# Nanobody substitutions at the N-terminal edge of GroES

A lone phenylalanine, on a strand near the N-terminus, was the only aromatic residue at this site on GroES, the bacterial co-chaperonin. The rest of the site mixed small hydrophobic side chains with lysines and acidic residues. All structures and outcomes below reflect how a prediction model saw the interface, and none came from an experiment.

Target sequence: MSKRTFKPLSNRVIVKPKEEEKITASGIVLPGSSNEKPTLGEVVAVGPGKANDAGDVIKLSVNVGDVVLHSKYGGTEVEVDGETLVILSEDDVLAVQQS

Starting nanobody: EVQLVESGGGLVQPGGSLRLSCTTSTSIDSIDRLGWYRQAPGKQRELVASINFRGLLDYADSMKGRFTISRDNARNTVFLEMNNLTTEDTAVYYCNANINNDEGELEIYWGQGTQVTVSS

Predicted starting complex, target first:
């Protein structure tokens, strides 16, 4: 039995990339565009927020469990004990998928 | 502090089926994501299936249609139903849990694993 603990700092978000969304929903692979196109991920952790110049902490507008569209270039992919996670700034989160 | 206990592993013939169980020591209602991973000898641990607190499912592409994750919140148990097994499915299968605590920390828990061996 093992345990690892992570606290996302500032306005960072940890997402789990969606396996099924690495290819378009129709199964069409888009040549040469995957590095520039946003992808989907599930939010698994949310940081406390970023202080503005006045010292007020501005909380993030996403929640654990949200599916978000995020840019590829802003995130850092890490593996934690076989679990693949992507650490993003809120600035890299483009949209929350609505139900 | 949270304990995950896997069971249901064993020896099965190719084409057979097996159901794994993982019992949690805390309420599943407090767990944000539960999952199954596996590790074959000489390979990296890989996702098999996971389910979050809203019921959102995630399966590795190679397991689609053969494996099904489900949960029974009343019994604090998550299941992996495995069908049409091949020798390629031989591995240790690990239960995994992600929990956000009240201090804004992501806690990642693993069980001890259960061996699945597919052999004639």

Numbering runs sequentially along each chain and follows no antibody scheme. In the starting model, the binder's L106, I108 and W110 paired backbone to backbone with the target's F6, R4 and S2, while CDR1 and CDR2 lay against the target's K16, E42 and V64 to D66. Each variant was compared with the parent sequence, meaning the best design up to that point. Substitutions always refer to the binder.

1. Y to E at position 109, in CDR3, was predicted to be an affinity-reducing change. The tyrosine had packed on the target's K3, and the glutamate kept that contact while adding a salt bridge. Elsewhere, the binder's N100 reached target V64 and its L106 left target A45. An exposed salt bridge competes with water, so it may have been a poor trade for the ring. The parent was kept.

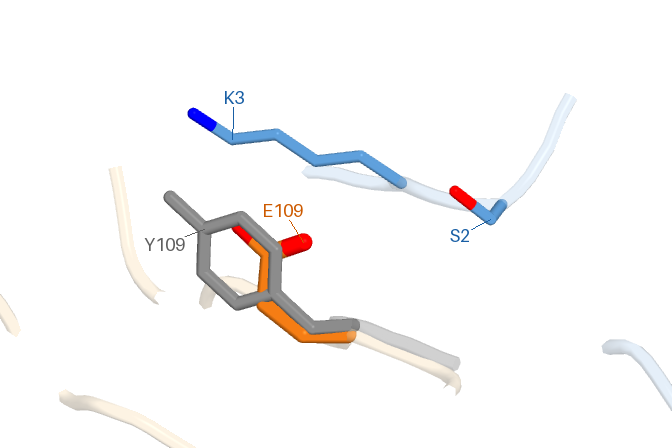
Y to E at position 109 beside target S2 and K3, with the old side chain gray, the new one orange and target residues blue. Each close-up shows one of several predicted models, with close polar atoms joined by dashes; the text counts only contacts that most of the models share.

2. Relative to the parent sequence, L to S at position 56 with N to T at position 100 was expected to bind far worse. In CDR2, the serine traded leucine's packing on target E42 for a hydrogen bond to K18. In CDR3, the threonine kept the hydrogen bond to the target's V44 backbone and added packing on V64. The binder's D32 and L106 lost their packing on target V64 and A45. Lost packing may have outweighed the gains, but neither substitution was isolated.

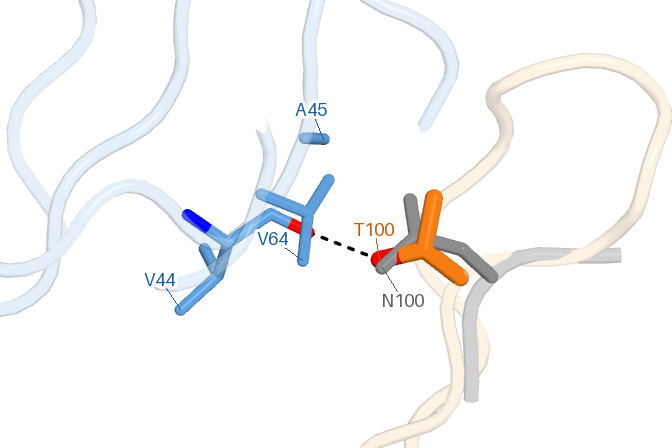
N to T at position 100, with target V44, A45 and V64.

3. The sequence containing F to L at position 53 and E to H at position 107 bound more loosely in the prediction. The CDR2 phenylalanine had covered the target's V64 and G65, whereas leucine made no lasting contact. The CDR3 histidine packed on and hydrogen-bonded to target K3 and T5, but gave up glutamate's salt bridge with K3. Losing either the ring or the charge pair could have explained the result.

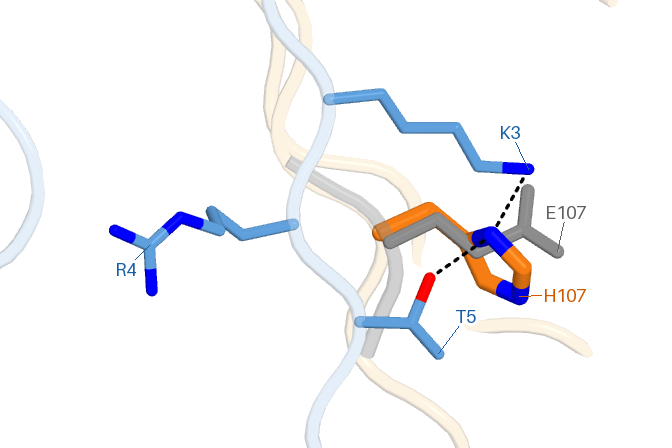
E to H at position 107, with target K3, R4 and T5.

4. F to S at position 53, R to E at position 54 and L to I at position 106 together caused a large predicted loss of affinity. The model could not place the binder reliably, so new contacts could not be read. In the parent, F53 and R54 packed on target G65, R54 formed a salt bridge with D66, and L106 paired with F6. A glutamate near D66 might have been repelled, though the three effects could not be separated.

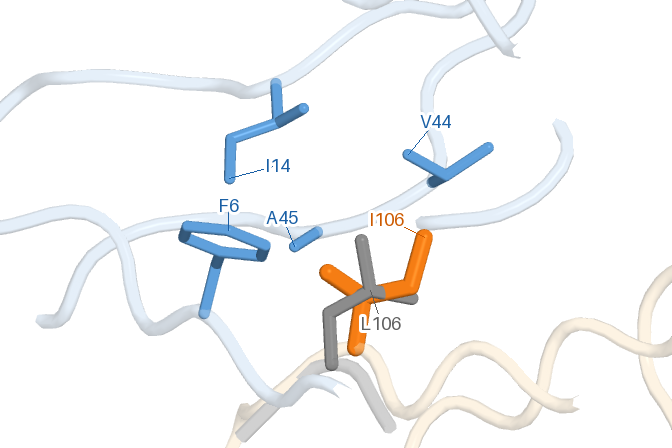
L to I at position 106, with target F6, I14, V44 and A45.

5. Compared with the parent, a CDR2 variant with N to I at position 52, D to S at position 58 and Y to M at position 59 was expected to bind far worse. No dependable complex emerged. The binder's N52 had hydrogen-bonded to target E42 and its D58 had formed a salt bridge with K16, while Y59 only grazed E19. Removing both polar links was a plausible cause.

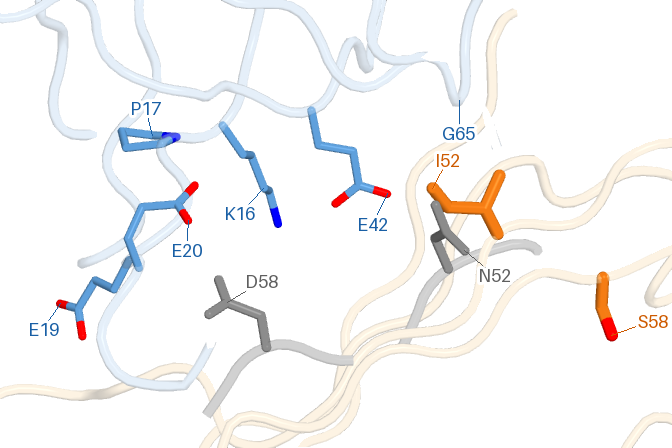
N to I at position 52 and D to S at position 58, with target K16, E19, E42 and nearby residues.

6. With L to I at position 106 alone, the modelled binding was much looser. The binder again had no reliable placement, so this substitution was enough to account for variant 4. Leucine had packed on target A45 while its backbone paired with F6. Isoleucine is just as hydrophobic but branches closer to the backbone, which suggested that this spot was sensitive to shape.

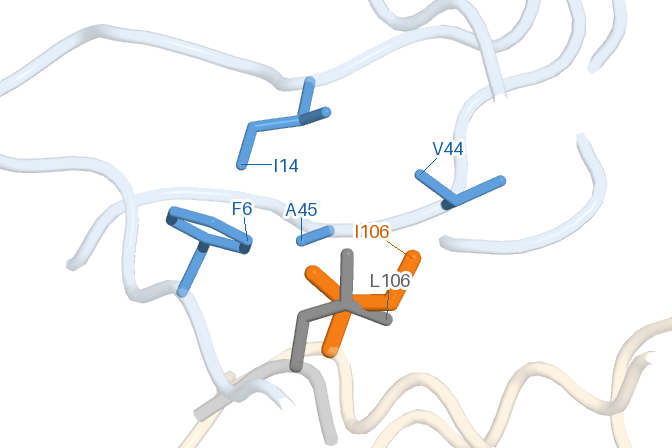
L to I at position 106 on its own, with target F6, I14, V44 and A45.

7. N to G at position 98, in CDR3, was computed to enhance affinity. Asparagine's hydrogen bond to target E83 disappeared, and glycine made no persistent contact. CDR2 gained instead: R54 hydrogen-bonded to the target's V64 backbone, L56 packed on V67, and the L57 backbone bonded to K18. The binder's D32 and Y37 lost packing on target V64 and G82. The benefit seemed indirect, perhaps from a shift in how the binder sat. This variant became the parent.

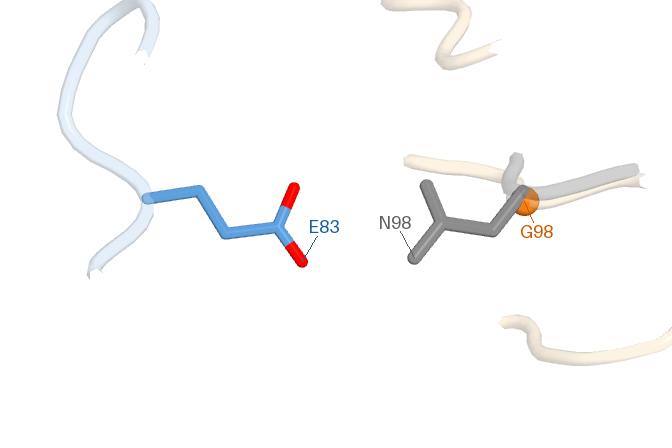
N to G at position 98, with target E83.

8. Against the new parent, I to L at position 28, R to I at position 33 and E to W at position 105 were together predicted to bind far worse. The model settled on no trustworthy arrangement. In CDR1, I28 had made no regular contact, while R33 had packed on target K16 and V44 and formed a salt bridge with E83. In CDR3, E105 had rested on target T5 and K7. No single cause could be identified.

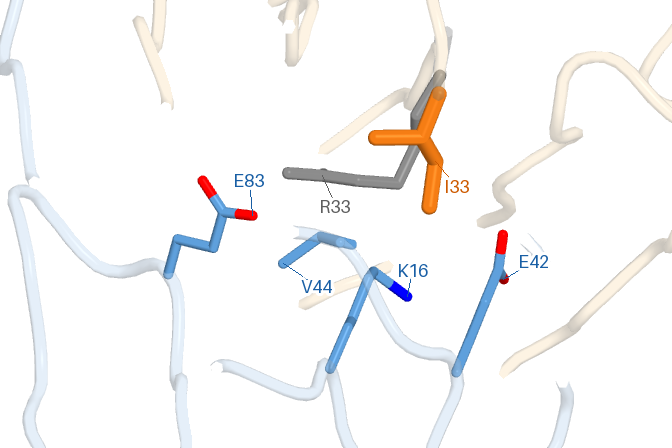
R to I at position 33, with target K16, E42, V44 and E83.

9. The sequence carrying only R to I at position 33 and E to W at position 105 bound much more loosely in the model. Isoleucine retained just the packing on target K16, and tryptophan lay on T5 and K7 as glutamate had. Hydrogen bonds from the binder's R54, Y59 and E103 were lost, although its D32, D58 and L106 gained contacts. The substitution at position 28 was therefore not needed for a large drop.

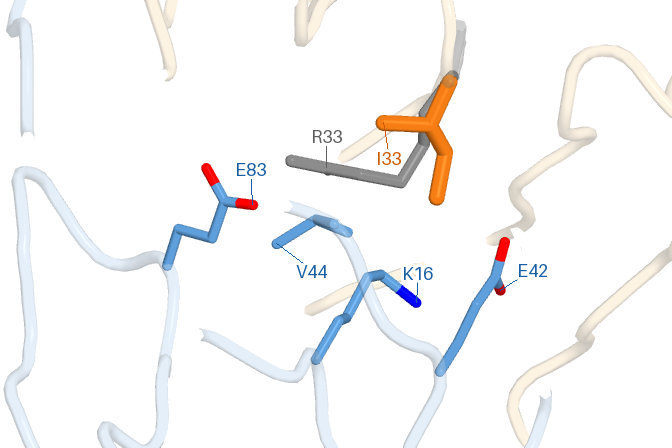
R to I at position 33 in the double variant, with target K16, E42, V44 and E83.

10. R to I at position 33 by itself was a roughly affinity-neutral change in the prediction. Isoleucine packed on target K16 and V44 without the salt bridge to E83, and the binder's D58 gained a salt bridge with K18. Arginine's charge thus appeared dispensable. This pointed to W105, alone or in combination with I33, as the problem in variant 9. The parent was unchanged.

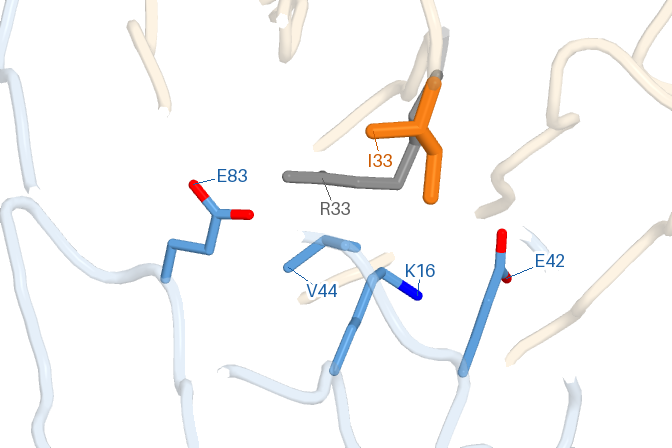
R to I at position 33 on its own, with target K16, E42, V44 and E83.

11. Relative to the parent, L to V at position 56, G to D at position 98 and E to W at position 105 were expected to bind far worse. Valine lost leucine's packing on target E42 and V67 and merely brushed K18. The aspartate formed a salt bridge with target K16 but sat near the like-charged E83, and the binder's D58 lost its own bridge to K16. Tryptophan again lay on target T5 and K7. As in variant 2, a smaller residue at position 56 accompanied a large drop, without being isolated.

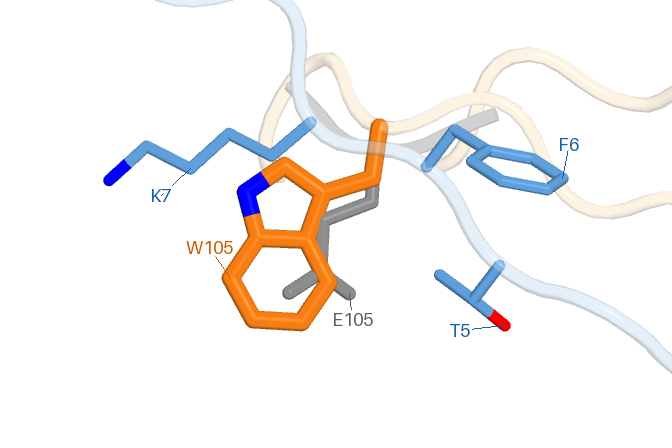
E to W at position 105, with target T5, F6 and K7.

12. The sequence containing G to F at position 98 and E to R at position 103, both in CDR3, bound more tightly in the model. Where glycine had offered nothing, phenylalanine packed on the target's V44, E83 and L85. Arginine only skimmed target K7, losing the backbone hydrogen bond at that position. The binder's Y37 gained a hydrogen bond to E83, while the CDR2 gains of variant 7 disappeared. Covering a largely hydrophobic patch may have helped, but the two substitutions shared the credit. Both were carried forward.

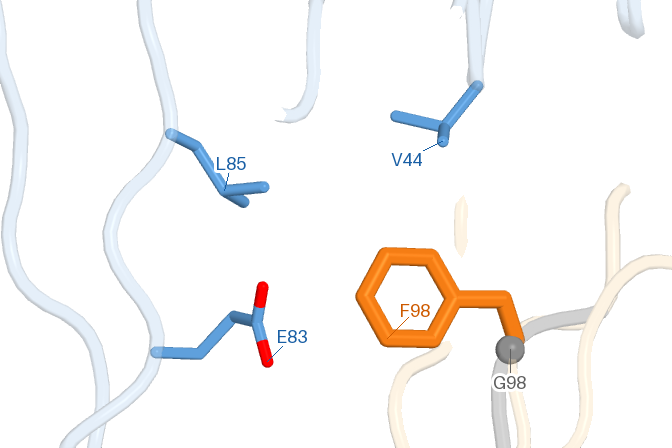
G to F at position 98, with target V44, E83 and L85.

13. R to I at position 33, F to D at position 98 and E to W at position 105 were together predicted to enhance affinity. In this parent, R33 had formed a salt bridge with target E42 but lay close to the like-charged K16. Isoleucine removed both charge interactions and packed on K16, E42 and V44. Aspartate gave up the ring's packing and sat near target E83, while tryptophan stayed on T5 and K7. The binder's L57 and D58 engaged target K18 and its N96 bonded to E83, although R54 lost its bridge to D66.

   These contacts did not fully explain the gain. All three new residues had appeared in much poorer variants, so their effects seemed to depend on context, possibly including the binder's R103. This variant became the parent.

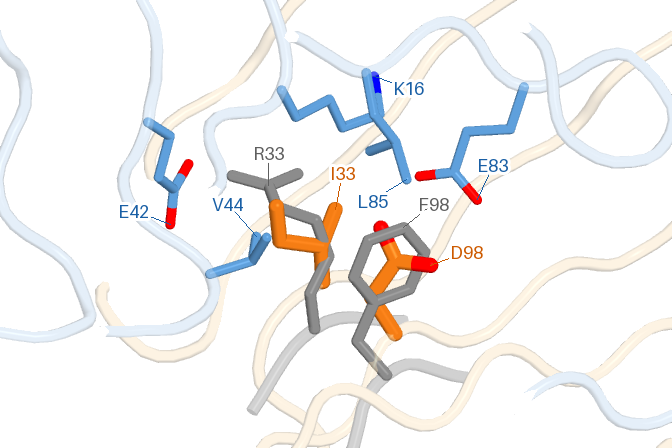
R to I at position 33 and F to D at position 98, with target K16, E42, V44, E83 and L85.

14. Compared with that parent, I to N at position 33 was expected to bind about the same. A hydrogen bond to target E42 replaced the packing on K16, E42 and V44. The binder's D98 gained a salt bridge with K16, and its L57 lost the bond to K18. Polar and nonpolar contacts appeared interchangeable here, and isoleucine was retained.

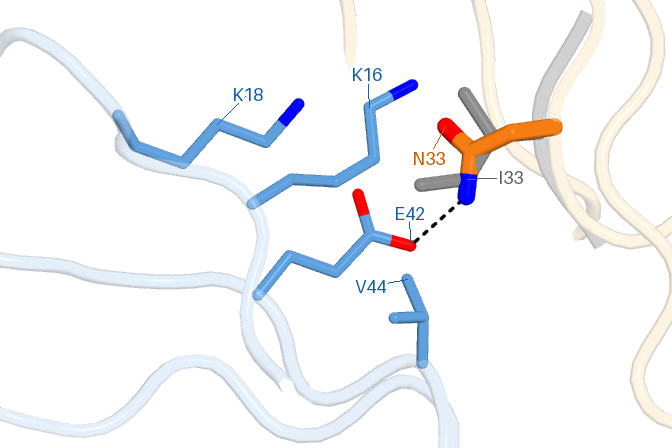
I to N at position 33, with target K16, K18, E42 and V44.

15. The sequence with Y to G at position 59 bound with essentially unchanged tightness in the prediction. Tyrosine and glycine each made only glancing contact with target E19, so the ring probably contributed little to this interface. The parent was kept.

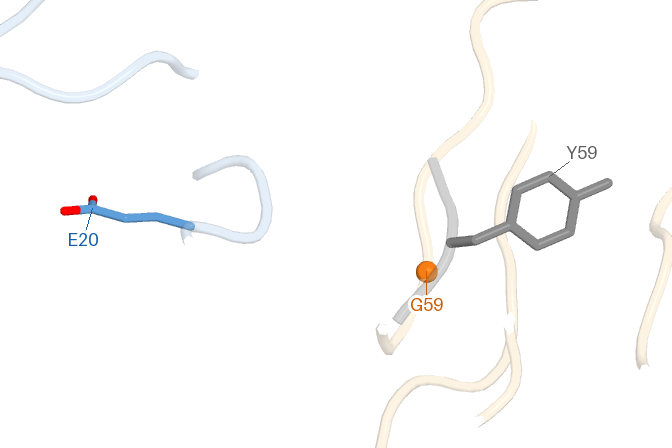
Y to G at position 59, with target E20.

16. I to V at position 33, D to I at position 58 and Y to N at position 109 were computed to reduce affinity in combination. Valine packed only on target K16. Aspartate had packed on target K18 and E19 and hydrogen-bonded to the E19 backbone, whereas isoleucine just grazed P17 and K18. Asparagine lost tyrosine's packing on target K3. Given the tolerance seen at position 33, the other two were likelier causes, though neither was tested alone.

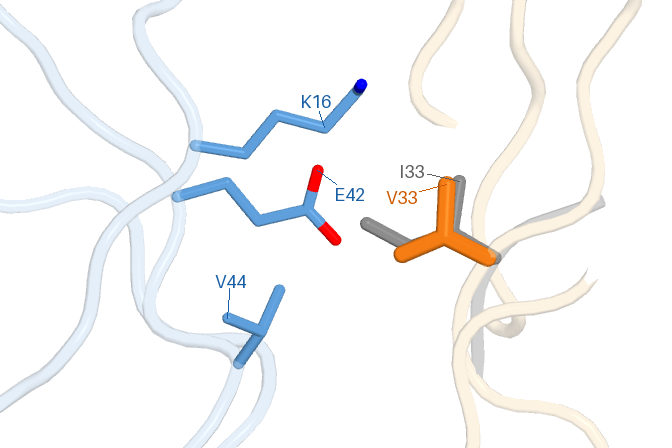
I to V at position 33, with target K16, E42 and V44.

17. Relative to the parent, I to T at position 108 was predicted to bind far worse. No reliable complex was obtained. This CDR3 isoleucine had packed on the target's F6 and V80 while its backbone paired with R4. Threonine keeps the branching but is smaller and polar, which suggested that the strand pairing needed hydrophobic support.

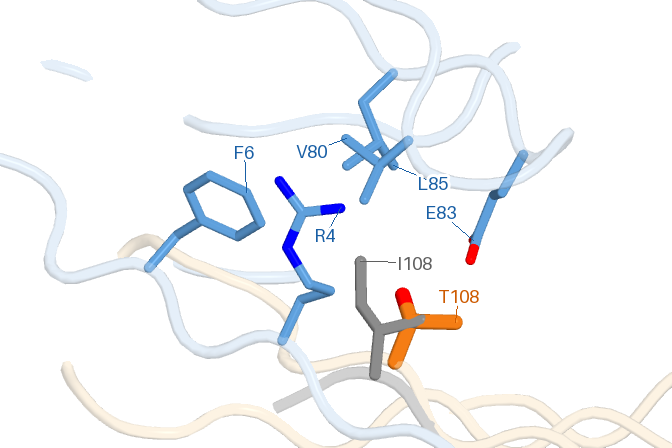
I to T at position 108, overlaid on the parent's pose, with target R4, F6, V80, E83 and L85.

18. The sequence containing D to G at position 58, N to D at position 96 and N to Y at position 100 was modelled as binding much more loosely. Its position on the target was uncertain. Glycine removed the side chain that had engaged target K18 and E19, and aspartate put a negative charge where N96 had bonded to E83. Tyrosine may have been too bulky where N100 had bonded to the target's V44 backbone and packed on V64. Any of these could have contributed.

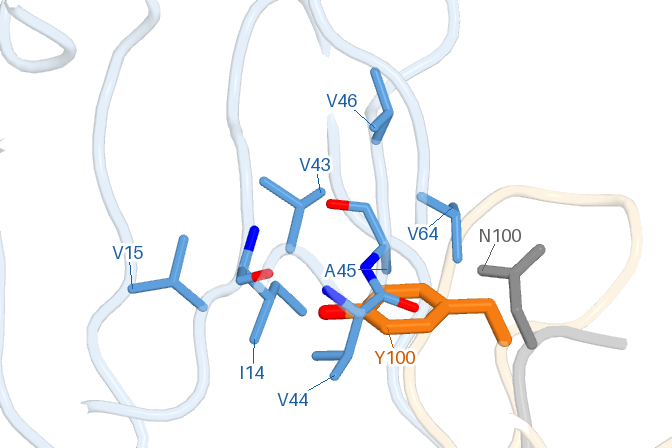
N to Y at position 100, overlaid on the parent's pose, with target I14, V44, A45, V64 and nearby residues.

19. D to N at position 58 with N to K at position 96 caused a large predicted reduction in affinity. The model gave no dependable placement. Asparagine removed a negative charge beside target K18. Lysine might have complemented target E83, but was perhaps too long to replace the hydrogen bond from N96. The two effects remained entangled, and the parent was kept.

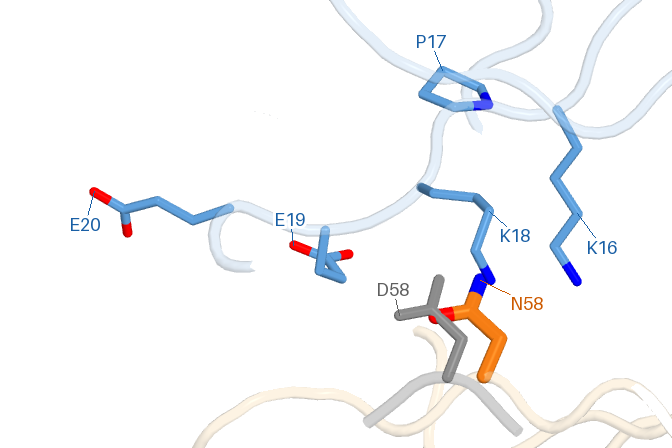
D to N at position 58, with target K16, P17, K18, E19 and E20.

The best design overall was variant 13, which was predicted to bind far better than the starting nanobody and had a confidently modelled interface. It differed from the start by R to I at position 33, N to D at position 98, E to R at position 103 and E to W at position 105.

Final nanobody: EVQLVESGGGLVQPGGSLRLSCTTSTSIDSIDILGWYRQAPGKQRELVASINFRGLLDYADSMKGRFTISRDNARNTVFLEMNNLTTEDTAVYYCNADINNDRGWLEIYWGQGTQVTVSS

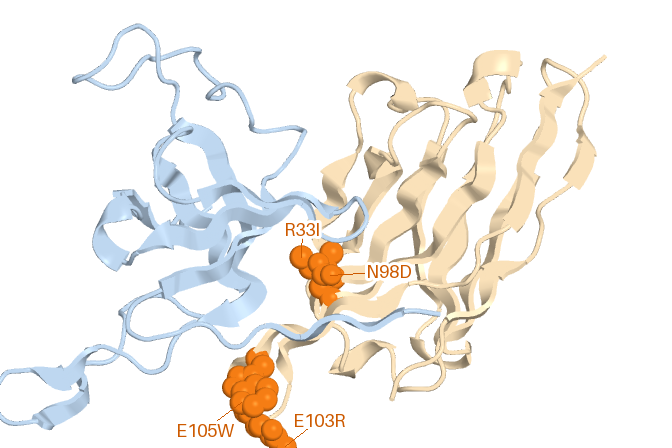
The whole final complex, with the target pale blue, the binder pale orange and side chains that differ from the start as orange spheres.

The predictions favored, most clearly, a binder strand paired with the target's S2, R4 and F6 and supported by well-fitting hydrophobic side chains. That meant leucine at binder position 106, against target I14 and V44, and isoleucine at 108, against F6 and V80. Earlier branching at 106 and a polar side chain at 108 were each enough to upset the modelled complex. Tyrosine at 109 was preferred to a charge pair with target K3.

With less certainty, because they changed only in combinations, the predictions favored keeping the binder's N52 and L56 near target E42, F53 on G65, D58 by K18 and E19, N96 by E83, N100 at the V44 backbone and E107 by K3. Position 33 accepted isoleucine or asparagine, and position 59 needed no side chain. Positions 98 and 105 were best judged together with the rest of the sequence, since D98 and W105 appeared in both poor variants and the best one. Overall, the predictions argued against giving up close packing for an extra salt bridge or hydrogen bond.